# Reading an Interface on a GRAM Domain: A Three-Helix Minibinder

## The starting design and how it sits

The target is a GRAM domain-containing protein from Paenibacillus, and the chain shown may be only one domain of it. The binder is a 78-residue minibinder built from three helices. Every structure and every outcome here is computed, not measured, so any of the predicted effects on binding could be wrong.

Target sequence: MSWIAAQSYYKVERILTGTEMKAVKEPRQMLLYDGHLQTKRRSFPLDEVHDLSFRPMGEEGGILYVHTGHGVYAYTVPEDPAAFIEIFKQHTEAK

Starting binder sequence: ELEKEFEKILKEFYEYAYAMAYYFYYIYKKGRKSSKESIKQFREFFKLFFKFVKEVKKNGFNKEALELFDKFINIMQD

The two are predicted to dock like this:
Amino acid sequence: MSWIAAQSYYKVERILTGTEMKAVKEPRQMLLYDGHLQTKRRSFPLDEVHDLSFRPMGEEGGILYVHTGHGVYAYTVPEDPAAFIEIFKQHTEAK
Amino acid sequence: ELEKEFEKILKEFYEYAYAMAYYFYYIYKKGRKSSKESIKQFREFFKLFFKFVKEVKKNGFNKEALELFDKFINIMQD
Repeated sequence: MSWIAAQSYYKVERILTGTEMKAVKEPRQMLLYDGHLQTKRRSFPLDEVHDLSFRPMGEEGGILYVHTGHGVYAYTVPEDPAAFIEIFKQHTEAK
Repeated sequence: ELEKEFEKILKEFYEYAYAMAYYFYYIYKKGRKSSKESIKQFREFFKLFFKFVKEVKKNGFNKEALELFDKFINIMQD
């Protein structure tokens, strides 16, 4: 398998037990391939991806948004994905 | 504890609503039309959000509200 770049993200699942709520993180990866962006449940052809953007939430991480012709998809990232976004932009510019 | 997690849920909703509004504003500025799929995503997201708000207002934050939150968050999340 040959991807160009990888970005870690996670799925947050919340469990309510009595008066407590616990957040559990399931690790996942977003992979940039030559022609598509791959996540666990979705594949985005690059010609359908309008933009990748990041909004900080908390101290270190935040939400990476994939803006497509079919909608907006959110990925919770542990750190600023600026490097991944830059690689994406350079790759799509070269095509 | 529970209140802190509820605040995180509200901040997460705010971020997703902002992203949807920005997406449609950006598409409009570029002179593009929204797809039927993106309009459907928008409608379902806010439909479930308003159900969530109604449940919280009537009965407070409970298991039903959490289930509604999970449904509308899954529209945008993987």

In the modelled complex, the binder lies across a face of the target made mostly of strands, with loops at its edges. Helix 1 does much of the work. Near its start, the binder's L2 and E5 rest on the target's M21, and E5 and E12 form salt bridges with the target's R14. Further along, E15 pairs with the target's R55, Y16 lies against I63, Y65 and A74, and Y23 reaches T68 and V72.

The start of helix 2 meets the target's loop at G69 and H70. The binder's C-terminal tail ends in D78, which forms a salt bridge with the target's R28 and touches Y9, R41 and Y75. This face is rich in arginine, lysine and aromatic residues, so both charge and shape matter.

Each design below changes one or two residues of the best sequence so far, called the parent sequence.

## Helix 1 and the C-terminal tail

The first design carries E1G/A19T. For this binder, E1G/A19T is predicted to help binding, and it becomes the new parent sequence. In the starting design, the binder's E1 sits near the target's E20, a pairing of like charges, and A19 rests on the target's Y65. G1 makes no steady contact, while T19 stays against Y65 and adds a hydrogen bond to it. Removing a repulsion and adding a polar contact could both contribute, but the two mutations come together, so neither can take the credit.

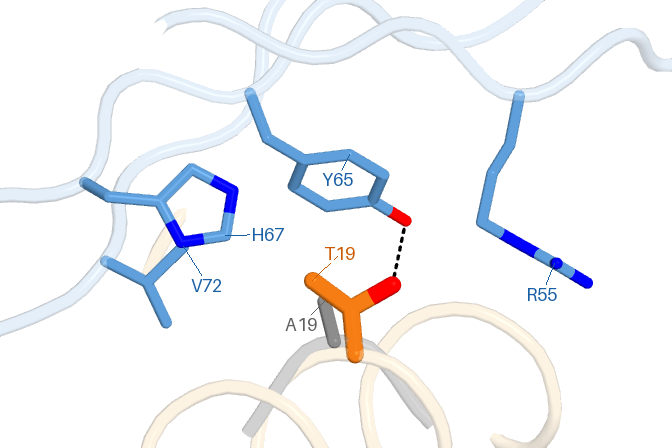
Close-up of A19T, with the old side chain in gray, the new one in orange, and the target's R55, Y65, H67 and V72 in blue. Here and below, any dashes link polar atoms that lie close in one sampled model; the text counts only contacts that most of the models share.

The next design changes the final residue, D78A. The binder with D78A is predicted to underperform the parent sequence, which stays as it was. D78 forms a salt bridge with the target's R28, hydrogen bonds to Y9, T39 and Y75, and another to the backbone of R41. A78 has only a methyl group to offer, and it settles against R42 and Y73 instead. The likely reason for the loss is the missing negative charge in a pocket lined with basic residues.

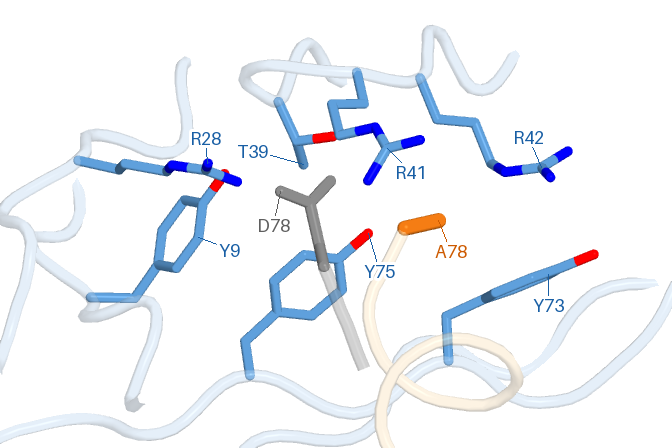
Close-up of D78A, with the target's Y9, R28, T39, R41, R42, Y73 and Y75.

## The strand face and the H70 loop

Y16F/K63I pairs a mutation in the middle of helix 1 with one in helix 3. Y16F/K63I seems to hurt binding, and the predicted loss is large, so the parent sequence is kept. In the parent, Y16 lies against the target's I63, Y65 and A74, whereas K63 makes only slight contact with L16. Phenylalanine keeps tyrosine's ring but drops its hydroxyl; isoleucine replaces a charged chain with a greasy one. The model finds no placement it can trust for this design, so there are no new contacts to read and the cause stays open.

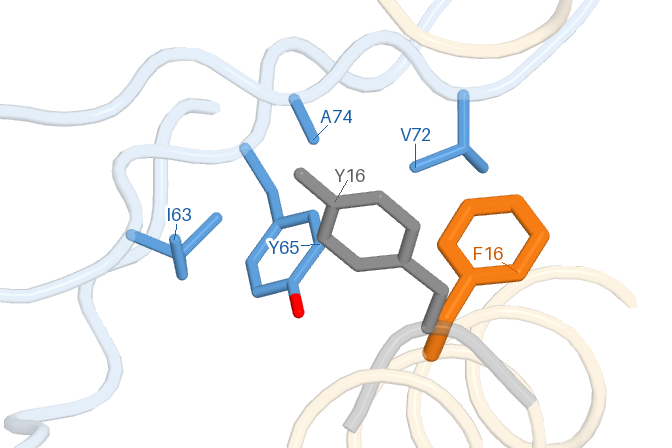
Close-up of Y16F, with the target's I63, Y65, V72 and A74.

T19W/E37T returns to the threonine on helix 1 and adds a mutation at the start of helix 2. Against the parent sequence, T19W/E37T likely loses on binding, by a large predicted margin, and is not carried forward. T19 hydrogen bonds to the target's Y65 and rests on it, while E37 lies against H70. Tryptophan is far bulkier than threonine and may not fit here, but that is only a guess: once again the predicted complex is too uncertain to show where either new side chain goes.

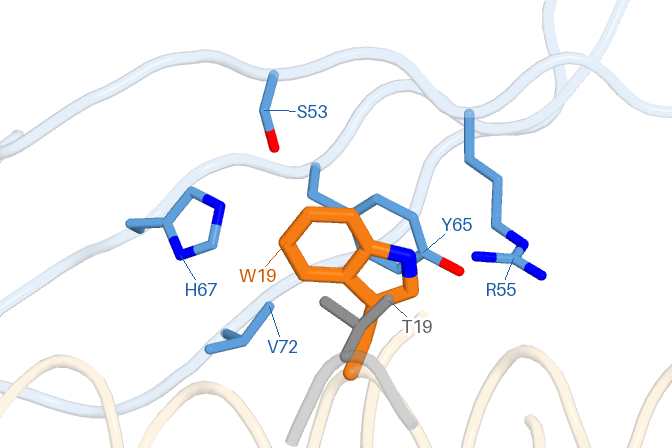
Close-up of T19W, with the target's S53, R55, Y65, H67 and V72.

E37K/D78Y reverses the charge at position 37 and puts an aromatic ring at the end of the tail. For this binder, E37K/D78Y is predicted to hinder binding severely, and the parent sequence stands. K37 still lies against the target's H70, as E37 did. The tail changes more: Y78 touches R42 and Y73, and its backbone hydrogen bonds to T39, but the salt bridge with R28 is gone. A large ring does not replace the lost negative charge, which may explain part of the drop. The share due to E37K cannot be separated.

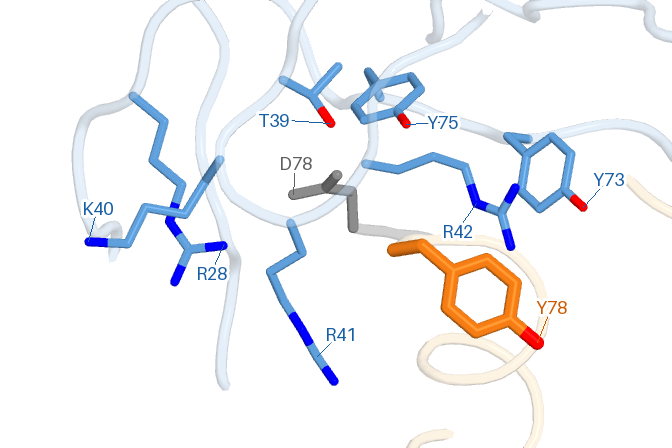
Close-up of D78Y, with the target's R28, T39, K40, R41, R42, Y73 and Y75.

## Helix 1 beside R55 and R14

E15L is a single mutation in the middle of helix 1. The binder with E15L is predicted to underperform the parent sequence by a wide margin, so E15 stays. E15 forms a salt bridge with the target's R55, hydrogen bonds to Y65, and lies against both residues and M57. L15 keeps the contact with M57 and a hydrogen bond from its backbone to Y65. Its side chain, however, has no polar group to offer R55 or Y65, and that mismatch probably accounts for much of the loss.

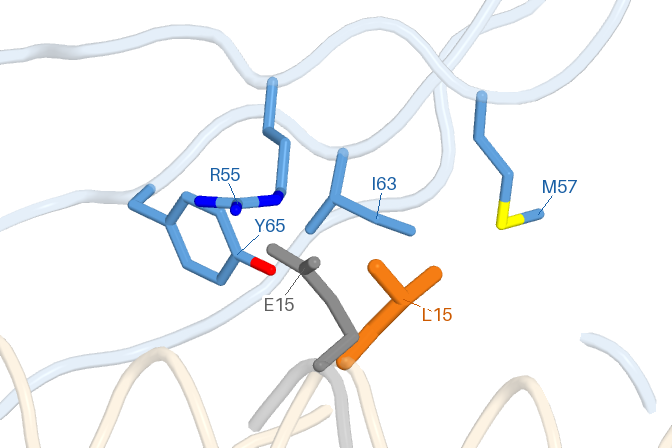
Close-up of E15L, with the target's R55, M57, I63 and Y65.

E12Y/F61T changes one position on helix 1 and one in the loop before helix 3. E12Y/F61T seems not to matter for binding in the prediction, and the parent sequence is retained. E12 gives up its salt bridge with the target's R14, and Y12 lies against M57 instead. F61 had rested on M21; T61 has no steady contact. Elsewhere, the binder's Y22 and Y23 pick up contacts with H67, while L2, E5 and I9 lose some of theirs. Gains and losses may roughly cancel, though the contacts cannot prove it.

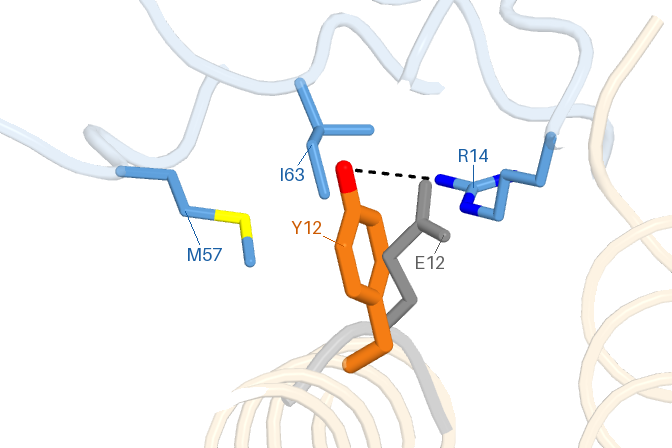
Close-up of E12Y, with the target's R14, M57 and I63.

## The tail end of helix 3 and its surroundings

N74K places a positive charge near the end of helix 3. Against the parent sequence, N74K likely loses on binding, and N74 is kept. N74 hydrogen bonds to the target's K11 through its side chain and to R42 through its backbone. K74 loses both and makes only a faint contact with R42. The simplest inference is repulsion: a lysine here faces a target surface that already carries K11, R41 and R42.

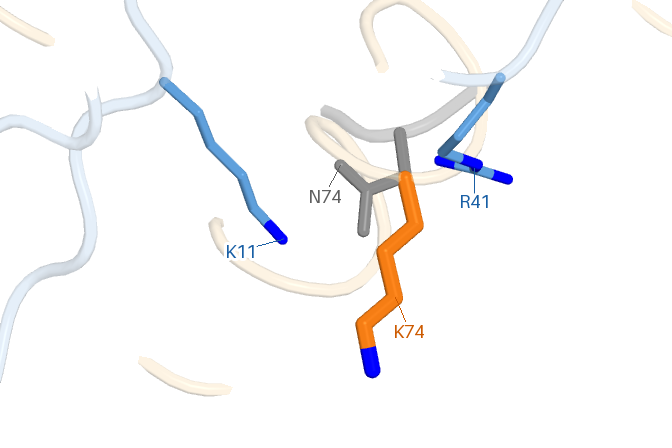
Close-up of N74K, with the target's K11 and R41.

E7K/E15S puts two mutations on helix 1, one of them at a position already seen. For this binder, E7K/E15S is predicted to help binding, and it is carried forward as the new parent sequence. Residue 7 has no steady contact before or after. At position 15, serine gives up the salt bridge with the target's R55 but hydrogen bonds to Y65 through both side chain and backbone. Y23 also gains contacts with H67 and T68. A small polar residue seems able to serve beside Y65 where leucine did not, although E7K may account for some or all of the gain.

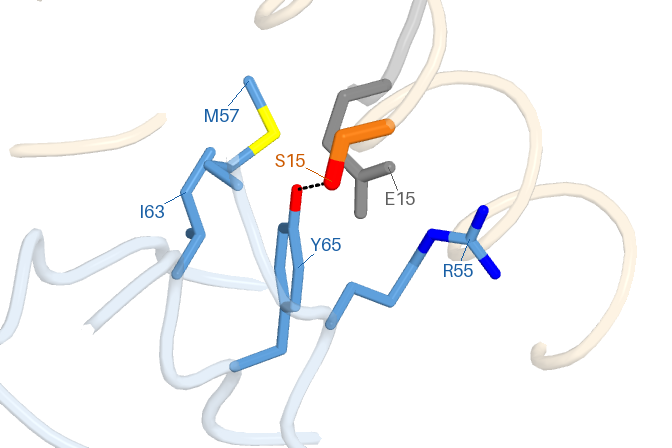
Close-up of E15S, with the target's R55, M57, I63 and Y65.

K11L/S38A trims polarity from helix 1 and from the start of helix 2. The binder with K11L/S38A is predicted to match the parent sequence, so nothing changes. The binder's residue 11 only grazes the target's M57, as lysine or as leucine. S38 pairs with H70 backbone to backbone, and A38 keeps that pairing because it does not depend on the side chain. With both contacts preserved, an even result is reasonable.

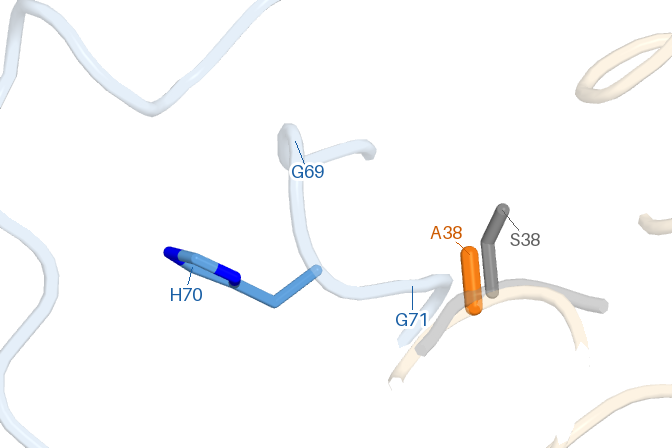
Close-up of S38A, with the target's G69, H70 and G71.

Q77S shortens a side chain in the tail, next to D78. Q77S seems to help binding in the prediction, and it joins the parent sequence. Q77 simply lies against the target's A74. S77 hydrogen bonds to the backbone of A74 through its side chain and to R42 through its own backbone. The compact polar side chain probably suits this spot beside the strand better than the longer glutamine. The gain comes even though the model loses the salt bridge between the binder's E12 and the target's R14.

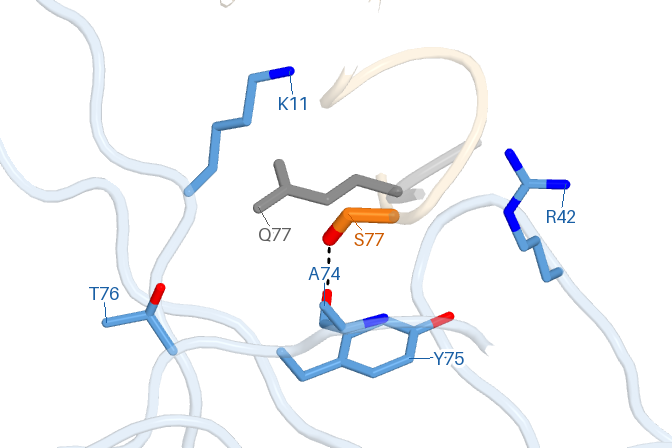
Close-up of Q77S, with the target's K11, R42, A74, Y75 and T76.

## Helix 1 and the start of helix 2

F24Y/S38A combines a mutation late in helix 1 with the alanine already tried on helix 2. Against the parent sequence, F24Y/S38A likely loses on binding, and neither mutation is kept. Residue 24 has no steady contact with the target in either form, and A38 again keeps its backbone pairing with H70. Some contacts elsewhere disappear, including one between Y22 and the target's H67, while others appear. Since S38A was neutral alongside K11L, suspicion falls on F24Y, but the parent differs here and the contacts do not settle the matter.

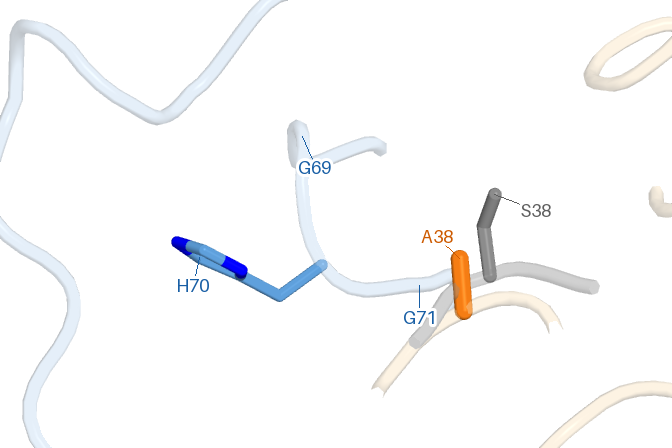
Close-up of S38A in the design that also carries F24Y, with the target's G69, H70 and G71.

I9P is a single mutation in the first half of helix 1. For this binder, I9P is predicted to hinder binding severely, so I9 remains. Isoleucine and proline both lie against the target's R14, so the direct contact barely explains the result. Proline is a poor fit inside a helix, and strain on helix 1 is the more likely cause. The salt bridge between the binder's E5 and R14 also disappears.

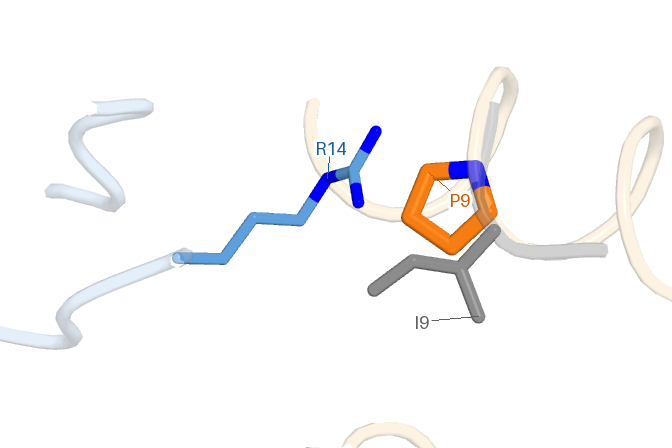
Close-up of I9P, with the target's R14.

I9T/I73S tests threonine at the same position, with a second mutation on helix 3. The binder with I9T/I73S is predicted to underperform the parent sequence heavily, and it is dropped. T9 makes only a slight contact with the target's R14, where I9 rested firmly. Residue 73 grazes the target's K11 in both forms. Losing greasy bulk at position 9 may contribute, but I73S also swaps a greasy residue for a polar one, and the two effects cannot be told apart.

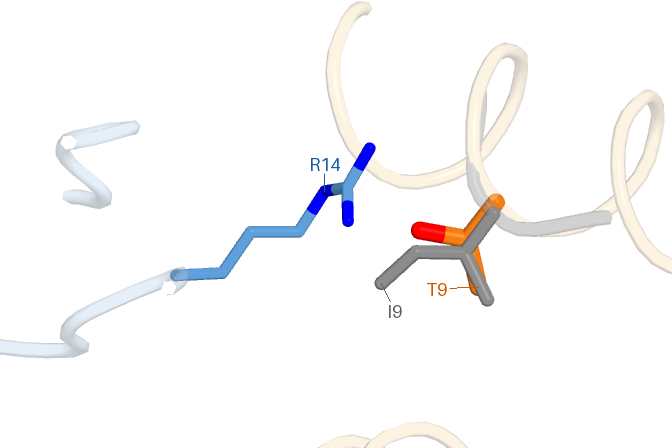
Close-up of I9T, with the target's R14.

E5I/E37K removes one negative charge near the start of helix 1 and reverses another on helix 2. E5I/E37K seems to hurt binding, with a large predicted loss, and the parent sequence holds. E5 rests on the target's M21 and forms a salt bridge with R14; I5 keeps the first contact and loses the second. K37 touches H70 just as E37 does. Losing a charge partner for R14 is a plausible part of the cause, but E37K is present too.

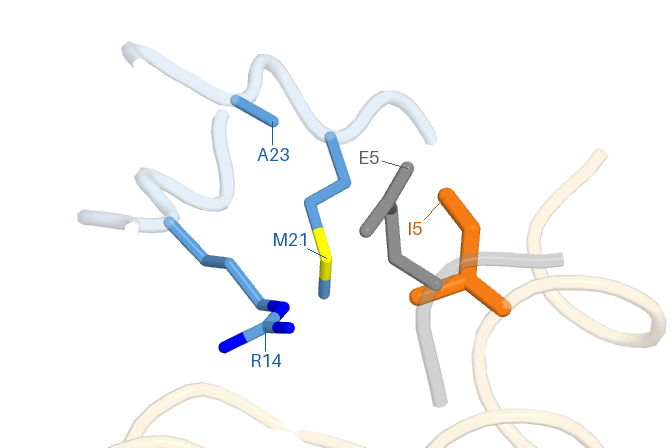
Close-up of E5I, with the target's R14, M21 and A23.

## Helix 3 and the tail against the target

I75Y/D78Q changes two positions near the C-terminus. Against the parent sequence, I75Y/D78Q likely loses on binding, and D78 and I75 stay. Residue 75 hydrogen bonds to the target's R42 through its backbone, with either side chain. Q78 stays in place and keeps several hydrogen bonds, including ones to Y9, T39 and R41. What it lacks is the charge that pairs D78 with R28. That is a likely reason for the loss, though I75Y may add to it.

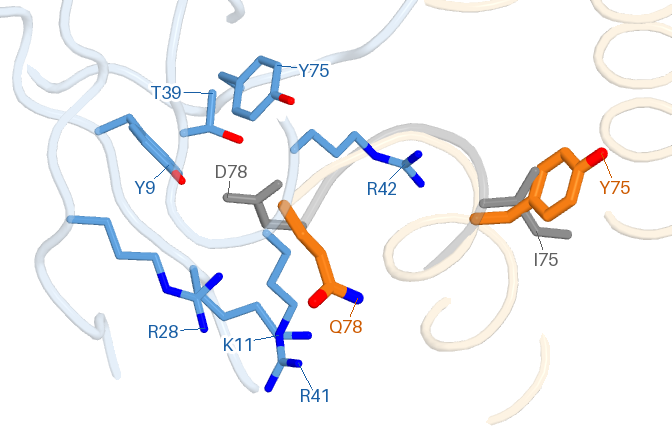
Close-up of I75Y/D78Q, with the target's Y9, K11, R28, T39, R41, R42 and Y75.

L66E puts a charge into the greasy side of helix 3. For this binder, L66E is predicted to hinder binding, and L66 is kept. L66 lies against the target's R14 and M21. E66 shifts to I15 and hydrogen bonds to the backbone of L16. Although R14 is nearby, the model shows no salt bridge with it. A charged side chain that replaces a greasy contact without finding a charged partner is probably a poor trade.

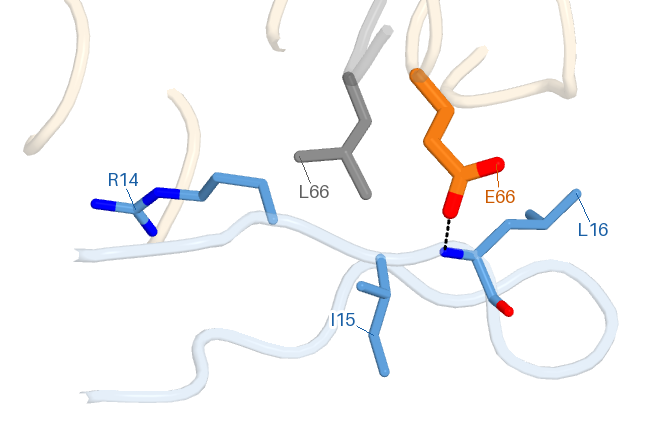
Close-up of L66E, with the old binder laid onto the new pose and the target's R14, I15 and L16.

## The finished binder

The best design is the parent sequence that carries E1G, E7K, E15S, A19T and Q77S. It is predicted to bind far better than the starting design, and its modelled interface is a confident one.

Final binder sequence: GLEKEFKKILKEFYSYAYTMAYYFYYIYKKGRKSSKESIKQFREFFKLFFKFVKEVKKNGFNKEALELFDKFINIMSD

S15 now hydrogen bonds to the target's R55 and Y65, T19 rests on Y65, and S77 holds the backbone of A74. Around them, the original anchors persist: L2 and L66 on M21, E5 with R14, Y23 along H67 to V72, and D78 with R28.

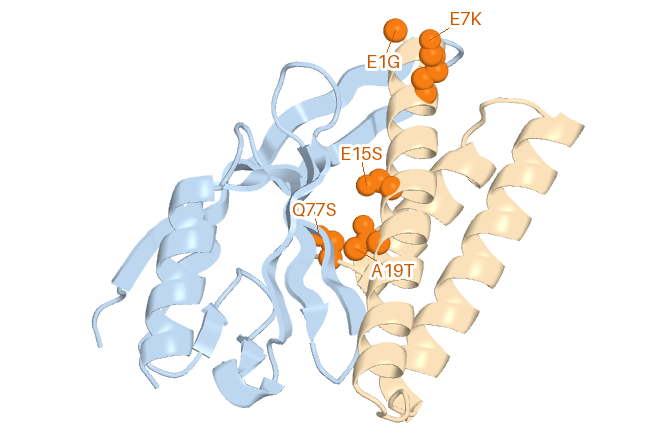
The whole final complex, with the target in pale blue, the binder in pale orange, and the side chains that differ from the start as orange spheres.

## What this target wants from a binder

The predictions favor a negative charge at the end of the tail. At position 78, alanine, tyrosine and glutamine all do worse than aspartate, which alone pairs with the target's R28; only alanine was tested by itself. Close by, position 74 favors neutral asparagine over lysine, since the target is already basic there, and position 77 favors a small polar serine.

Along helix 1, position 15 favors a side chain that can hydrogen bond near R55 and Y65. Leucine fails there, while serine appears in an improved design, with E7K beside it. Threonine at 19 also arrives in an improved pair, and tryptophan at 19 is best avoided, though its test was shared and its pose unclear. Position 9 favors isoleucine: proline alone is heavily penalized, and threonine does badly in a pair. E5 is worth keeping for R14, with similar doubt.

On helix 3, position 66 favors a greasy leucine against R14 and M21 over a glutamate. At the start of helix 2, S38 meets H70 through its backbone, so its side chain looks less critical. E37K is a risk, since both designs that carry it lose badly, but neither tests it alone. Y16 deserves caution for the same reason.

The broader lesson is to match each side chain to its neighbors: acids where they meet the target's arginines, small polar groups beside exposed strand backbone, and greasy residues where M21 offers a surface. A contact that survives a mutation does not guarantee that predicted binding survives with it.